The target was the small subunit of assimilatory nitrite reductase [NAD(P)H] from Planctomycetia, or possibly one domain of it: MGEWRYLCRVDEVPEGRGRTVDAAGARLAVVRDGEIVAVFFDRCPHAGGSLGSGWIEEGELLCPLHRWRFRLRDGRCTTMPGSSANLVESRVEGGEVWGRIGEG

The starting binder was an antibody Fv: VH: QVQLPESGPRLVKPSETLSLTCSVSGESISNKYVSWTWIRQHPGKGLEWIGNIYHDGITFYSPSLKTRLTISIDTSKNQFYLRLNSATAADTAVYYCARFGAEKGDGGYISLGVDVWGQGTTVTVSS VL: DIVMTQSPLSLPVTPGEPASISCRSSQSRRSKYPSRFFDWYLQKPGQSPQLLIYLLSKRASGVPDRFSGSGSGTYFTLKISRVEAEDVGVYYCMQGTSTTDTFGQGTKVEIK

Computed backbone of the complex, before any changes:
Amino acid sequence: MGEWRYLCRVDEVPEGRGRTVDAAGARLAVVRDGEIVAVFFDRCPHAGGSLGSGWIEEGELLCPLHRWRFRLRDGRCTTMPGSSANLVESRVEGGEVWGRIGEG
Amino acid sequence: QVQLPESGPRLVKPSETLSLTCSVSGESISNKYVSWTWIRQHPGKGLEWIGNIYHDGITFYSPSLKTRLTISIDTSKNQFYLRLNSATAADTAVYYCARFGAEKGDGGYISLGVDVWGQGTTVTVSS
Amino acid sequence: DIVMTQSPLSLPVTPGEPASISCRSSQSRRSKYPSRFFDWYLQKPGQSPQLLIYLLSKRASGVPDRFSGSGSGTYFTLKISRVEAEDVGVYYCMQGTSTTDTFGQGTKVEIK
């Protein structure tokens, strides 16, 4: 249903961290853990902390506000089971990160 | 100015429930960016974290206390509470209520650590 | 559970000289990125604790720039570049996980 949108280059995402990107009227978090790149809507489901301002610990993304942890593969919260960050379908092509974003 | 006075009985009998209130002033306890915490300090000893509660009632407790511990929040009174069941002499301490603050960073809010502390109240568990 | 081990436990100082306090975390060293939920607190005599450093190295509001924090892996340091008489008290490190916070035992800093 969504359209593929260019988000950023992989090398613009700090290793073990993230950055925020505005695309198609949405704020997104692009995070990197070595070869793994994941994209989320930026808003943490708990209290709206910025996931793109977070960092990686032990293969999971930590929200910098309340330290909730999310799996990069599926966005499931390991701190509070039953909660999830909103994962965006993404791919890396030629060093570029692309995300599939529905109309806003 | 945010203030966090603690109140409650200063003497608790062994096996009874230790109960404290933190009355938050200068800020709404419903602030979703911060969390509210209890910390204690045993006589002549260091600090021990007890637990946190968020605006939405979600709690995290020290593993050593969690089987006896309840932290709760009442947004209508702008208060949060500590209840520690089955008190023993080992629970004698100064109890602080405190705030894990937040600040807006470049992309959104981030945690500040424990940036506001109450003055502390001494609770003695003795017969 | 994380255990935080502070060193030294007692630190006599002379005003004007540097001072350093360390904490070691029992947290696993297998993470390839450092833990960033790490704070330093000062409890001056007769007072409630106050925040000095959060997120490893950020100074809290109003904290003089003579205080600095650093750390990597499981080893963390608070430095005071030039100790002043008002810096006496007990210093605590604290490390947080997503669900817990753990204080060190404290380091008592006093004028010798």
């Amino acid at each position: 249903m969504g359209e593929w949108r260019y988000l950023c280059r992989v090398d613009e995402v700090p290793e073990g961290r993230g950055r925020t990107v505005d695309a198609a009227g949405a704020r997104l978090a692009v995070v990197r853990d070595g070869e793994i790149v994941a994209v989320f809507f930026d808003r943490c489901p708990h209290a709206g902390g910025s996931l793109g301002s977070g960092w990686i610990e032990e293969g999971e993304l930590l929200c910098p506000l309340h330290r909730w942890r999310f799996r990069l593969r599926d966005g499931r919260c390991t701190t509070m089971p039953g909660s999830s960050a909103n994962l965006v379908e993404s791919r890396v092509e030629g060093g570029e990160v692309w995300g599939r974003i529905g109309e806003g | 100015q945010v203030q966090l006075p603690e109140s409650g009985p200063r003497l608790v009998k062994p096996s009874e429930t230790l109960s404290l209130t933190c009355s938050v002033s200068g800020e709404s306890i419903s602030n979703k960016y911060v969390s509210w915490t209890w910390i204690r300090q045993h006589p002549g000893k260091g600090l021990e974290w007890i637990g946190n509660i968020y605006h939405d009632g979600i709690t995290f407790y020290s593993p050593s206390l969690k089987t006896r511990l309840t932290i709760s929040i009442d947004t209508s009174k702008n208060q949060f509470y500590l209840r520690l069941n089955s008190a023993t002499a080992a629970d004698t301490a100064v109890y602080y209520c405190a705030r894990f603050g937040a600040e807006k960073g470049d992309g959104g809010y981030i945690s500040l650590g424990v940036d506001v502390w109450g003055q502390g109240t001494t609770v003695t568990v003795s017969s | 559970d994380i255990v935080m081990t502070q060193s030294p436990l007692s630190l006599p100082v002379t005003p004007g000289e540097p001072a350093s306090i360390s904490c070691r975390s029992s947290q696993s060293r297998r993470s390839k990125y450092p833990s960033r939920f790490f704070d330093w607190y000062l409890q001056k005599p007769g007072q409630s604790p106050q925040l000095l450093i959060y997120l490893l190295s950020k100074r809290a509001s109003g904290v003089p720039d003579r205080f600095s924090g650093s750390g990597s892996g499981t080893y963390f340091t608070l430095k005071i570049s030039r100790v002043e008489a008002e810096d006496v008290g007990v210093y605590y490190c604290m490390q947080g996980t997503s669900t817990t916070d753990t204080f060190g035992q404290g380091t008592k800093v006093e004028i010798k």

The site centred on a target stretch from Pro64 to Arg69. The heavy chain (HC) also covered His46, Ala47, Thr79 and Met80, while the light chain (LC) reached across Trp55 and Glu57 to Glu15 and Asp33. Binder residues always carry HC or LC here, and unprefixed residues belong to the target. Numbering runs sequentially along each chain and follows no antibody scheme.

Nothing was measured in the lab: all structures and binding effects were computational predictions. Each mutant was made from, and compared with, the best design up to that point, called the parent.

## Mutant 1

HC Lys32→Phe + LC Pro34→Tyr gave a predicted loss. The lysine, in CDR-H1, had rested against Ala47 with its positive charge close to Arg43. Phenylalanine kept the Ala47 contact and removed that likely repulsion. In CDR-L1, the proline had only grazed Edge residue Glu57, and tyrosine found no lasting partner. The contacts did not explain the loss, although replacing a proline can loosen a loop.

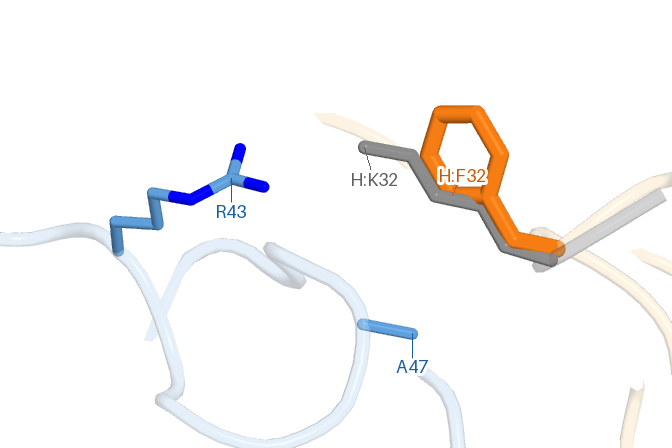
HC Lys32→Phe beside Arg43 and Ala47, with the old side chain gray, the new one orange and target residues blue, as in all close-ups. The close-ups each come from a single predicted structure, whose polar contacts are dashed; the text counts only contacts that most of the models share.

## Mutant 2

A predicted loss followed HC Ile110→Glu + LC Ser98→Thr. Glutamate still lay against Pro64, but put a charge on a nonpolar ring that probably suited isoleucine better. The CDR-L3 serine had fitted against Arg67, Arg69 and Thr79, hydrogen-bonding to the last. Threonine bonded to the Arg67 backbone instead, and HC Phe100 picked up packing on Arg67. Either edit could have been responsible.

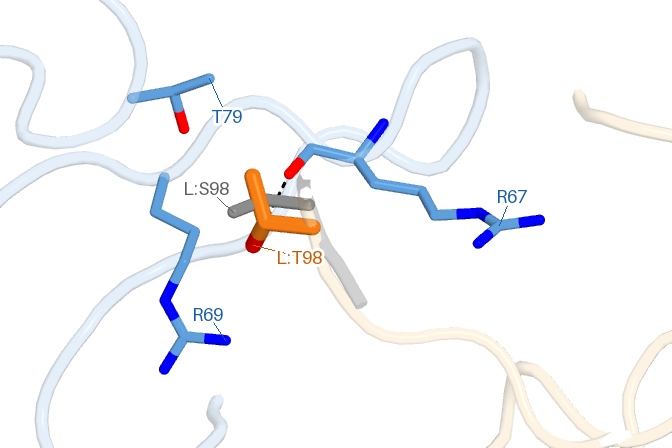
LC Ser98→Thr among Arg67, Arg69 and Thr79.

## Mutant 3

HC His55→Gln + LC Ser98→Asn came out as a predicted loss. The histidine had brushed His46 and Ala47, whereas glutamine made no consistent contact. Asparagine preserved the hydrogen bond to Thr79 and the packing on Arg67 and Arg69, but no longer packed against Thr79. The serine's close fit may have mattered along with its hydrogen bond.

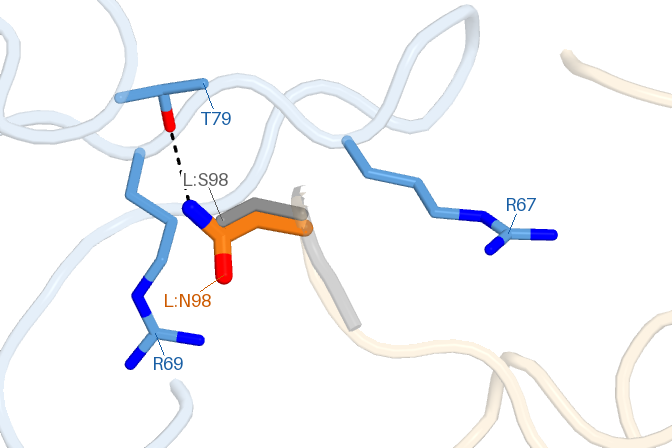
LC Ser98→Asn with Arg67, Arg69 and Thr79.

## Mutant 4

With HC Asp56→Tyr + LC Lys32→His, the predicted loss was large. In the parent, the aspartate hydrogen-bonded to His46 and the lysine formed a salt bridge with Asp33. The mutant could not be placed reliably on the target, so its contacts were unknown. Replacing a charged contact residue with a ring on both chains at once may have been too disruptive.

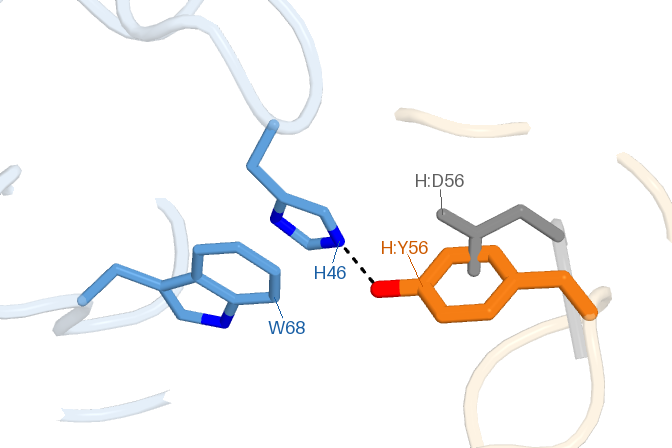
HC Asp56→Tyr near His46 and Trp68.

## Mutant 5

LC Lys32→Met + LC Ser98→Tyr produced a large predicted loss. Again, the model gave no trustworthy binding arrangement. Methionine had no charge with which to replace the Asp33 salt bridge, and tyrosine was plausibly too bulky for the serine's place among Arg67, Arg69 and Thr79.

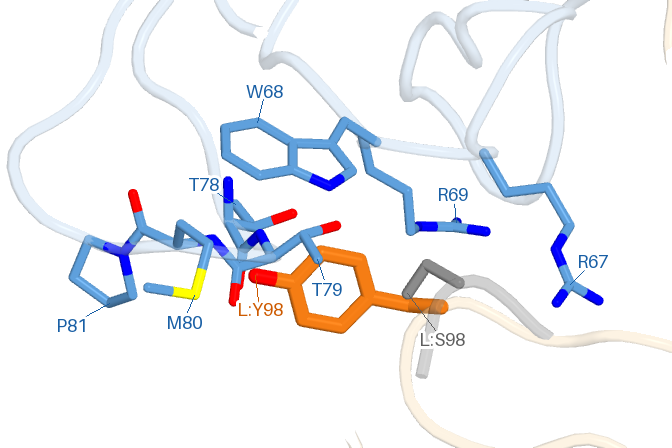
LC Ser98→Tyr laid onto the parent's pose, with target residues including Arg67, Arg69 and Thr79.

## Mutant 6

LC Lys32→Gln + LC Thr100→Tyr left predicted binding essentially unchanged, and the parent stayed. Neither new side chain held on to the target, so the Asp33 salt bridge and the threonine's faint touch on Arg67 disappeared.

Elsewhere, LC Arg29 gained a salt bridge with Glu57 as LC Ser35 lost its hydrogen bond there. LC Tyr33 exchanged packing on Asp33 for a bond to the Gly16 backbone, and HC Ile58 came off Met80. The lysine's bridge thus looked replaceable, which cast more suspicion on the tyrosine edits in mutants 4 and 5.

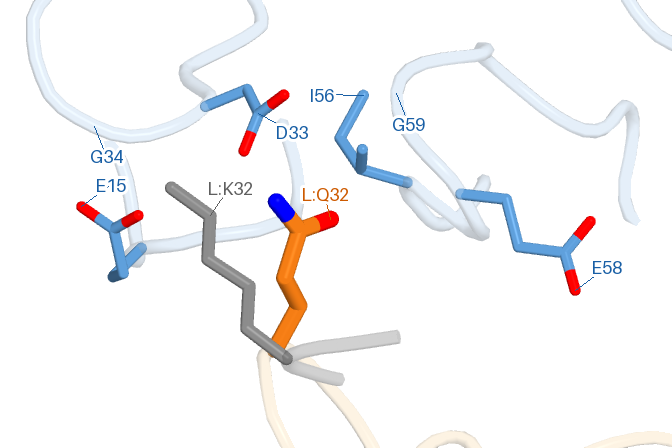
LC Lys32→Gln with Asp33 and nearby Glu15, Gly34 and Ile56.

## Mutant 7

The pair HC Ala102→Gly + HC Ser111→Ala led to a predicted loss. HC position 102 only skimmed Leu65 with either residue. At HC position 111, alanine kept the backbone-to-backbone hydrogen bond with Pro64 and added packing on Leu65, while LC Ser35 lost its bond to Glu57. That lost bond, or a more flexible CDR-H3, may have outweighed the added packing.

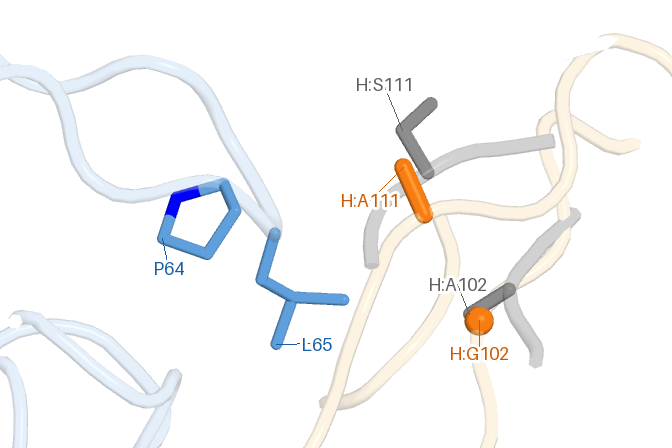
HC Ser111→Ala and HC Ala102→Gly beside Pro64 and Leu65.

## Mutant 8

For LC Ser35→Tyr + LC Gly96→Leu, the result was a predicted loss. The serine had hydrogen-bonded to Glu57, and the glycine had been just within reach of Arg67. Both replacements added considerable bulk, but the modelled complex was too uncertain to show what either did.

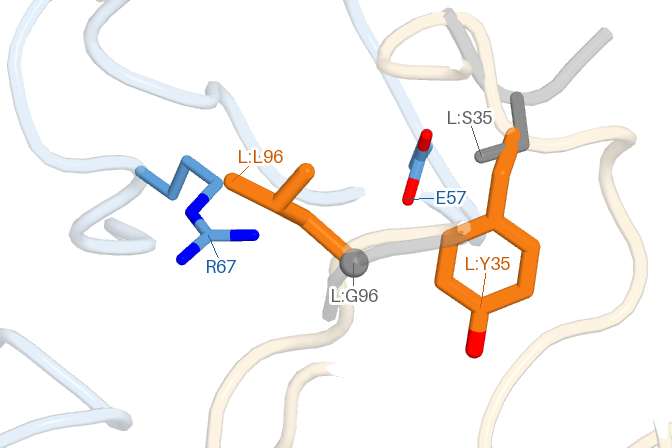
LC Ser35→Tyr and LC Gly96→Leu laid onto the parent's pose, with Glu57 and Arg67.

## Mutant 9

HC Ile58→Met + LC Leu55→Asn was predicted to be neutral and was not kept. Methionine covered Trp68 and Met80 as isoleucine had, consistent with a patch that accepts different hydrophobic shapes. Asparagine gave up the leucine's contact with Trp55. HC Phe60 also left Met80, and LC Ser35 lost its Glu57 bond. New backbone-mediated hydrogen bonds, from HC Asp106 to Arg27 and from HC Tyr109 to Ser50, may have compensated.

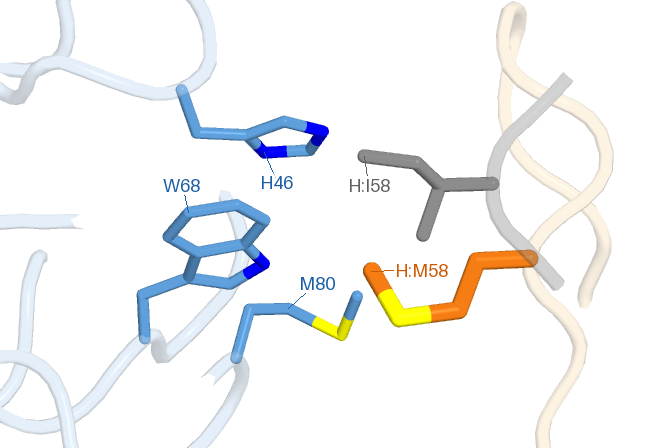
HC Ile58→Met with His46, Trp68 and Met80.

## Mutant 10

HC Phe100→His + HC Ser111→Gly gave a predicted gain and became the parent. Histidine, like phenylalanine, made only marginal contact with Arg67. Glycine retained the hydrogen bond with Pro64, which ran between backbones and needed no side chain. With the contacts unchanged, there was no clear cause, and neither edit could be credited alone.

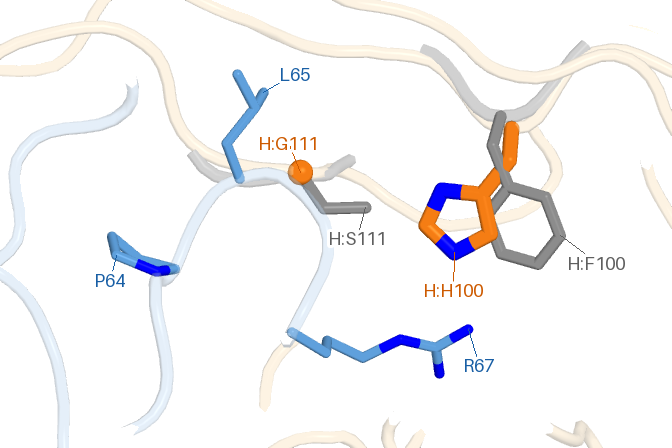
HC Ser111→Gly and HC Phe100→His near Pro64, Leu65 and Arg67.

## Mutant 11

HC Gly111→Ser + LC Gly96→Leu made no appreciable predicted difference, so neither edit went forward. The restored serine kept the Pro64 backbone bond, and leucine turned a glancing contact with Arg67 into real packing. Leucine could evidently be accommodated in this background, making LC Ser35→Tyr the likelier problem in mutant 8.

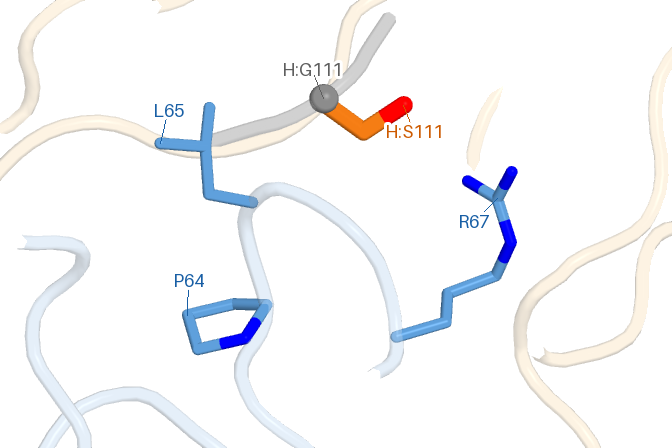
HC Gly111→Ser with Pro64, Leu65 and Arg67.

## Mutant 12

The single edit HC Gly107→Tyr brought a predicted gain and was carried forward. This CDR-H3 glycine had made a backbone hydrogen bond to Ser50. Tyrosine instead lay against Thr20 and Arg27, on the target's strands. An aromatic ring can cover a threonine methyl group and the flat face or aliphatic stem of an arginine, and that packing was probably worth more than the bond it replaced.

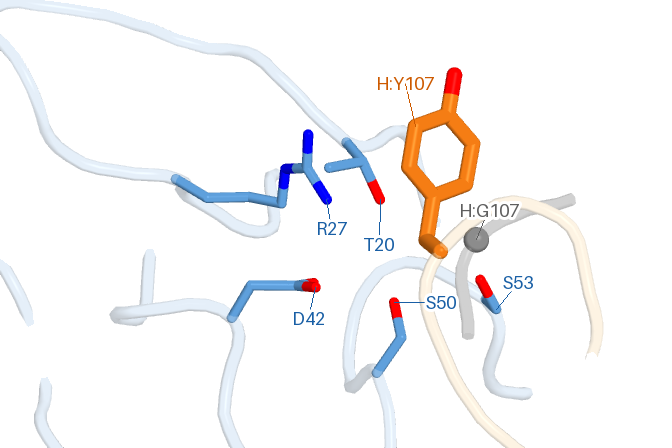
HC Gly107→Tyr with Thr20, Arg27, Asp42, Ser50 and Ser53.

## Mutant 13

HC Tyr33→Met + LC Ser98→Arg resulted in a predicted loss. Methionine preserved the backbone hydrogen bond to His66 but dropped the tyrosine's packing on Leu65. Arginine reached Glu60 for a salt bridge and Thr78 for a hydrogen bond, yet it abandoned Arg67 and Thr79 and set its charge beside Arg69. The new polar contacts apparently could not cover the combined costs.

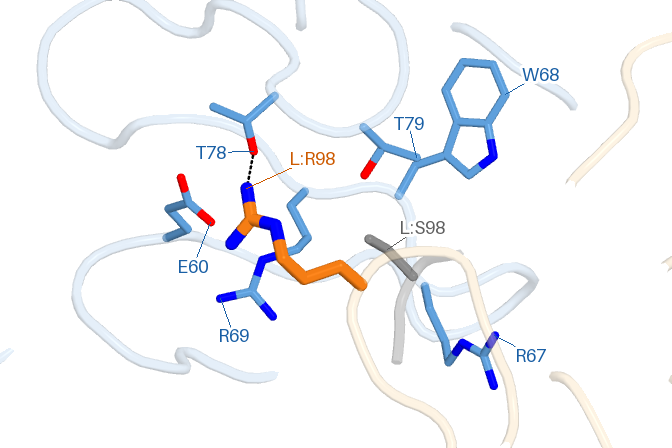
LC Ser98→Arg amid Glu60, Arg67, Arg69, Thr78 and Thr79.

## Mutant 14

On its own, LC Arg36→Tyr caused a predicted loss. The arginine had leaned on Trp55 while sitting near the like-charged Arg17. Tyrosine kept the Trp55 contact without the charge, and packing appeared between HC Tyr109 and Leu65 and between LC Phe37 and Pro64. These seemingly helpful changes left the loss unexplained, and removing the charge was clearly not sufficient.

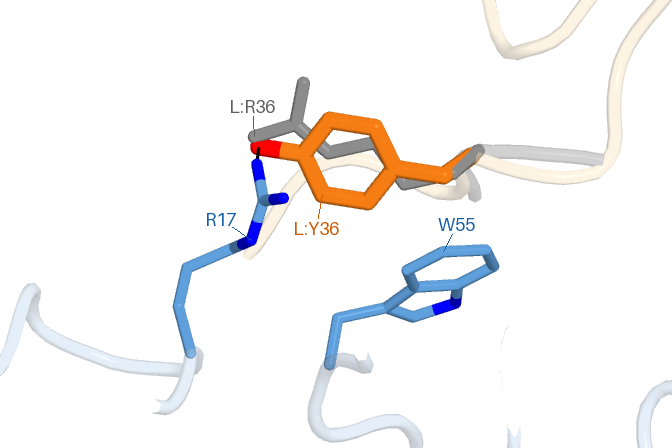
LC Arg36→Tyr beside Arg17 and Trp55.

## Mutant 15

LC Arg36→Val + LC Gly96→Leu yielded a predicted gain, and both edits entered the parent. Valine stayed against Trp55 with no charge to oppose Arg17, leucine packed against Arg67, and LC Arg29 formed a salt bridge with Glu57.

Since tyrosine had also removed the charge, any benefit from valine may have depended on its compact shape. The leucine edit had previously appeared in a losing pair and a neutral one, but never alone, so its share remained uncertain.

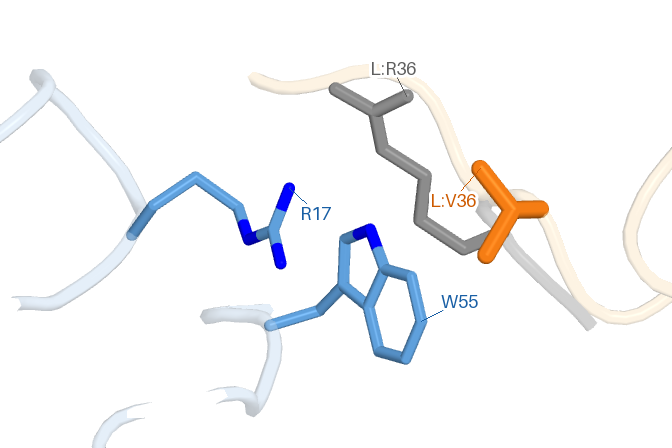
LC Arg36→Val beside Arg17 and Trp55.

## Mutant 16

HC His100→Gln + HC Tyr107→Lys showed a large predicted loss. Glutamine remained at the fringe of Arg67, as histidine had. Lysine kept the Thr20 contact and recovered the backbone bond to Ser50, but lost the packing on Arg27, a poor partner for another positive side chain. HC Lys32 also left Ala47, and the bridge from LC Arg29 to Glu57 broke. Given mutant 12, losing the ring probably contributed, though the glutamine could have too.

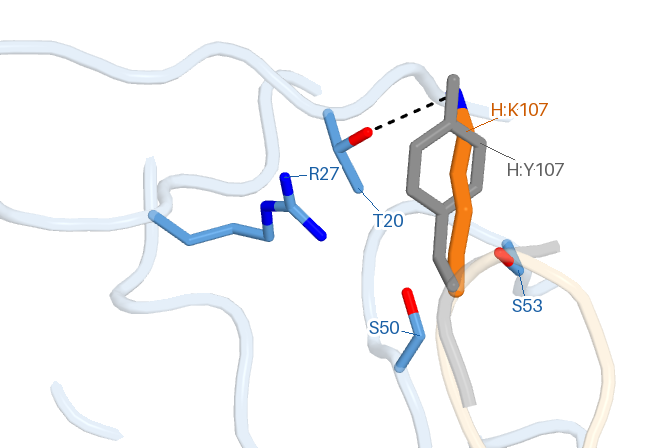
HC Tyr107→Lys with Thr20, Arg27, Ser50 and Ser53.

## Mutant 17

After HC Asp56→Glu + HC Asp106→Gly, predicted binding was about level, and the parent was retained. Glutamate maintained the hydrogen bond to His46 despite its extra methylene, suggesting that the carboxylate mattered more than its exact reach. HC position 106 had no persistent target contact before or after.

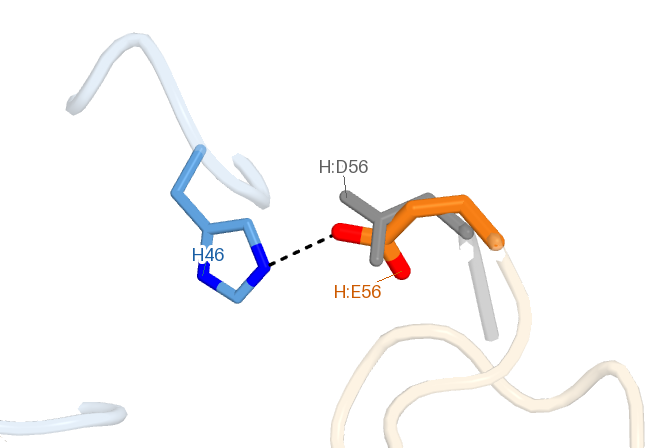
HC Asp56→Glu beside His46.

## The final design

The best design overall was mutant 15, a large predicted gain over the start with a confidently modelled interface. It carried HC Phe100→His + HC Gly107→Tyr + HC Ser111→Gly + LC Arg36→Val + LC Gly96→Leu.

Its sequence was: VH: QVQLPESGPRLVKPSETLSLTCSVSGESISNKYVSWTWIRQHPGKGLEWIGNIYHDGITFYSPSLKTRLTISIDTSKNQFYLRLNSATAADTAVYYCARHGAEKGDYGYIGLGVDVWGQGTTVTVSS VL: DIVMTQSPLSLPVTPGEPASISCRSSQSRRSKYPSVFFDWYLQKPGQSPQLLIYLLSKRASGVPDRFSGSGSGTYFTLKISRVEAEDVGVYYCMQLTSTTDTFGQGTKVEIK

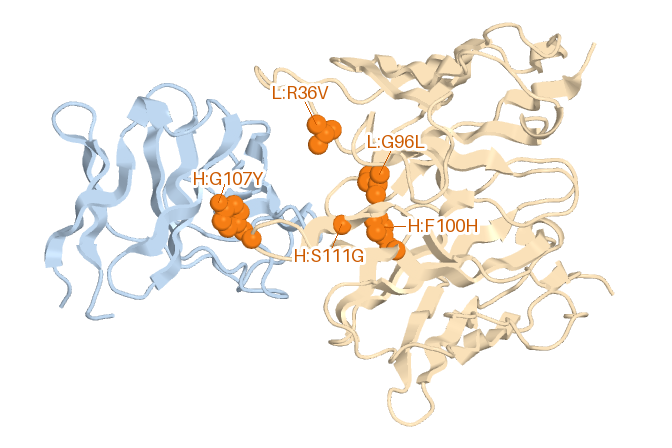
The whole final complex, with the target pale blue, the binder pale orange and side chains that differ from the start as orange spheres.

## What the predictions favored

At the centre, the predictions favored backbone hydrogen bonds surrounded by nonpolar packing. HC Gly111 bonded to Pro64, HC Tyr33 to His66 and LC Thr97 to Arg67, while HC Ile110, LC Phe37 and LC Leu96 packed along the same stretch. A small hydroxyl side chain appeared to suit LC position 98: every mutant replacing that serine lost ground, although each carried a second edit.

Around this core, the clearest preference was for tyrosine at HC position 107, against Thr20 and Arg27. The models also supported an acid at HC position 56 for His46, a hydrophobic residue at HC position 58 for Trp68 and Met80, and a compact nonpolar one at LC position 36 for Trp55. HC Tyr54, HC Phe60 and LC Tyr33 supplied further aromatic contacts but were never varied.

The predictions argued, mostly through paired edits, against charge at HC positions 107 and 110, and against bulky rings at HC position 56 and LC positions 35, 36 and 98.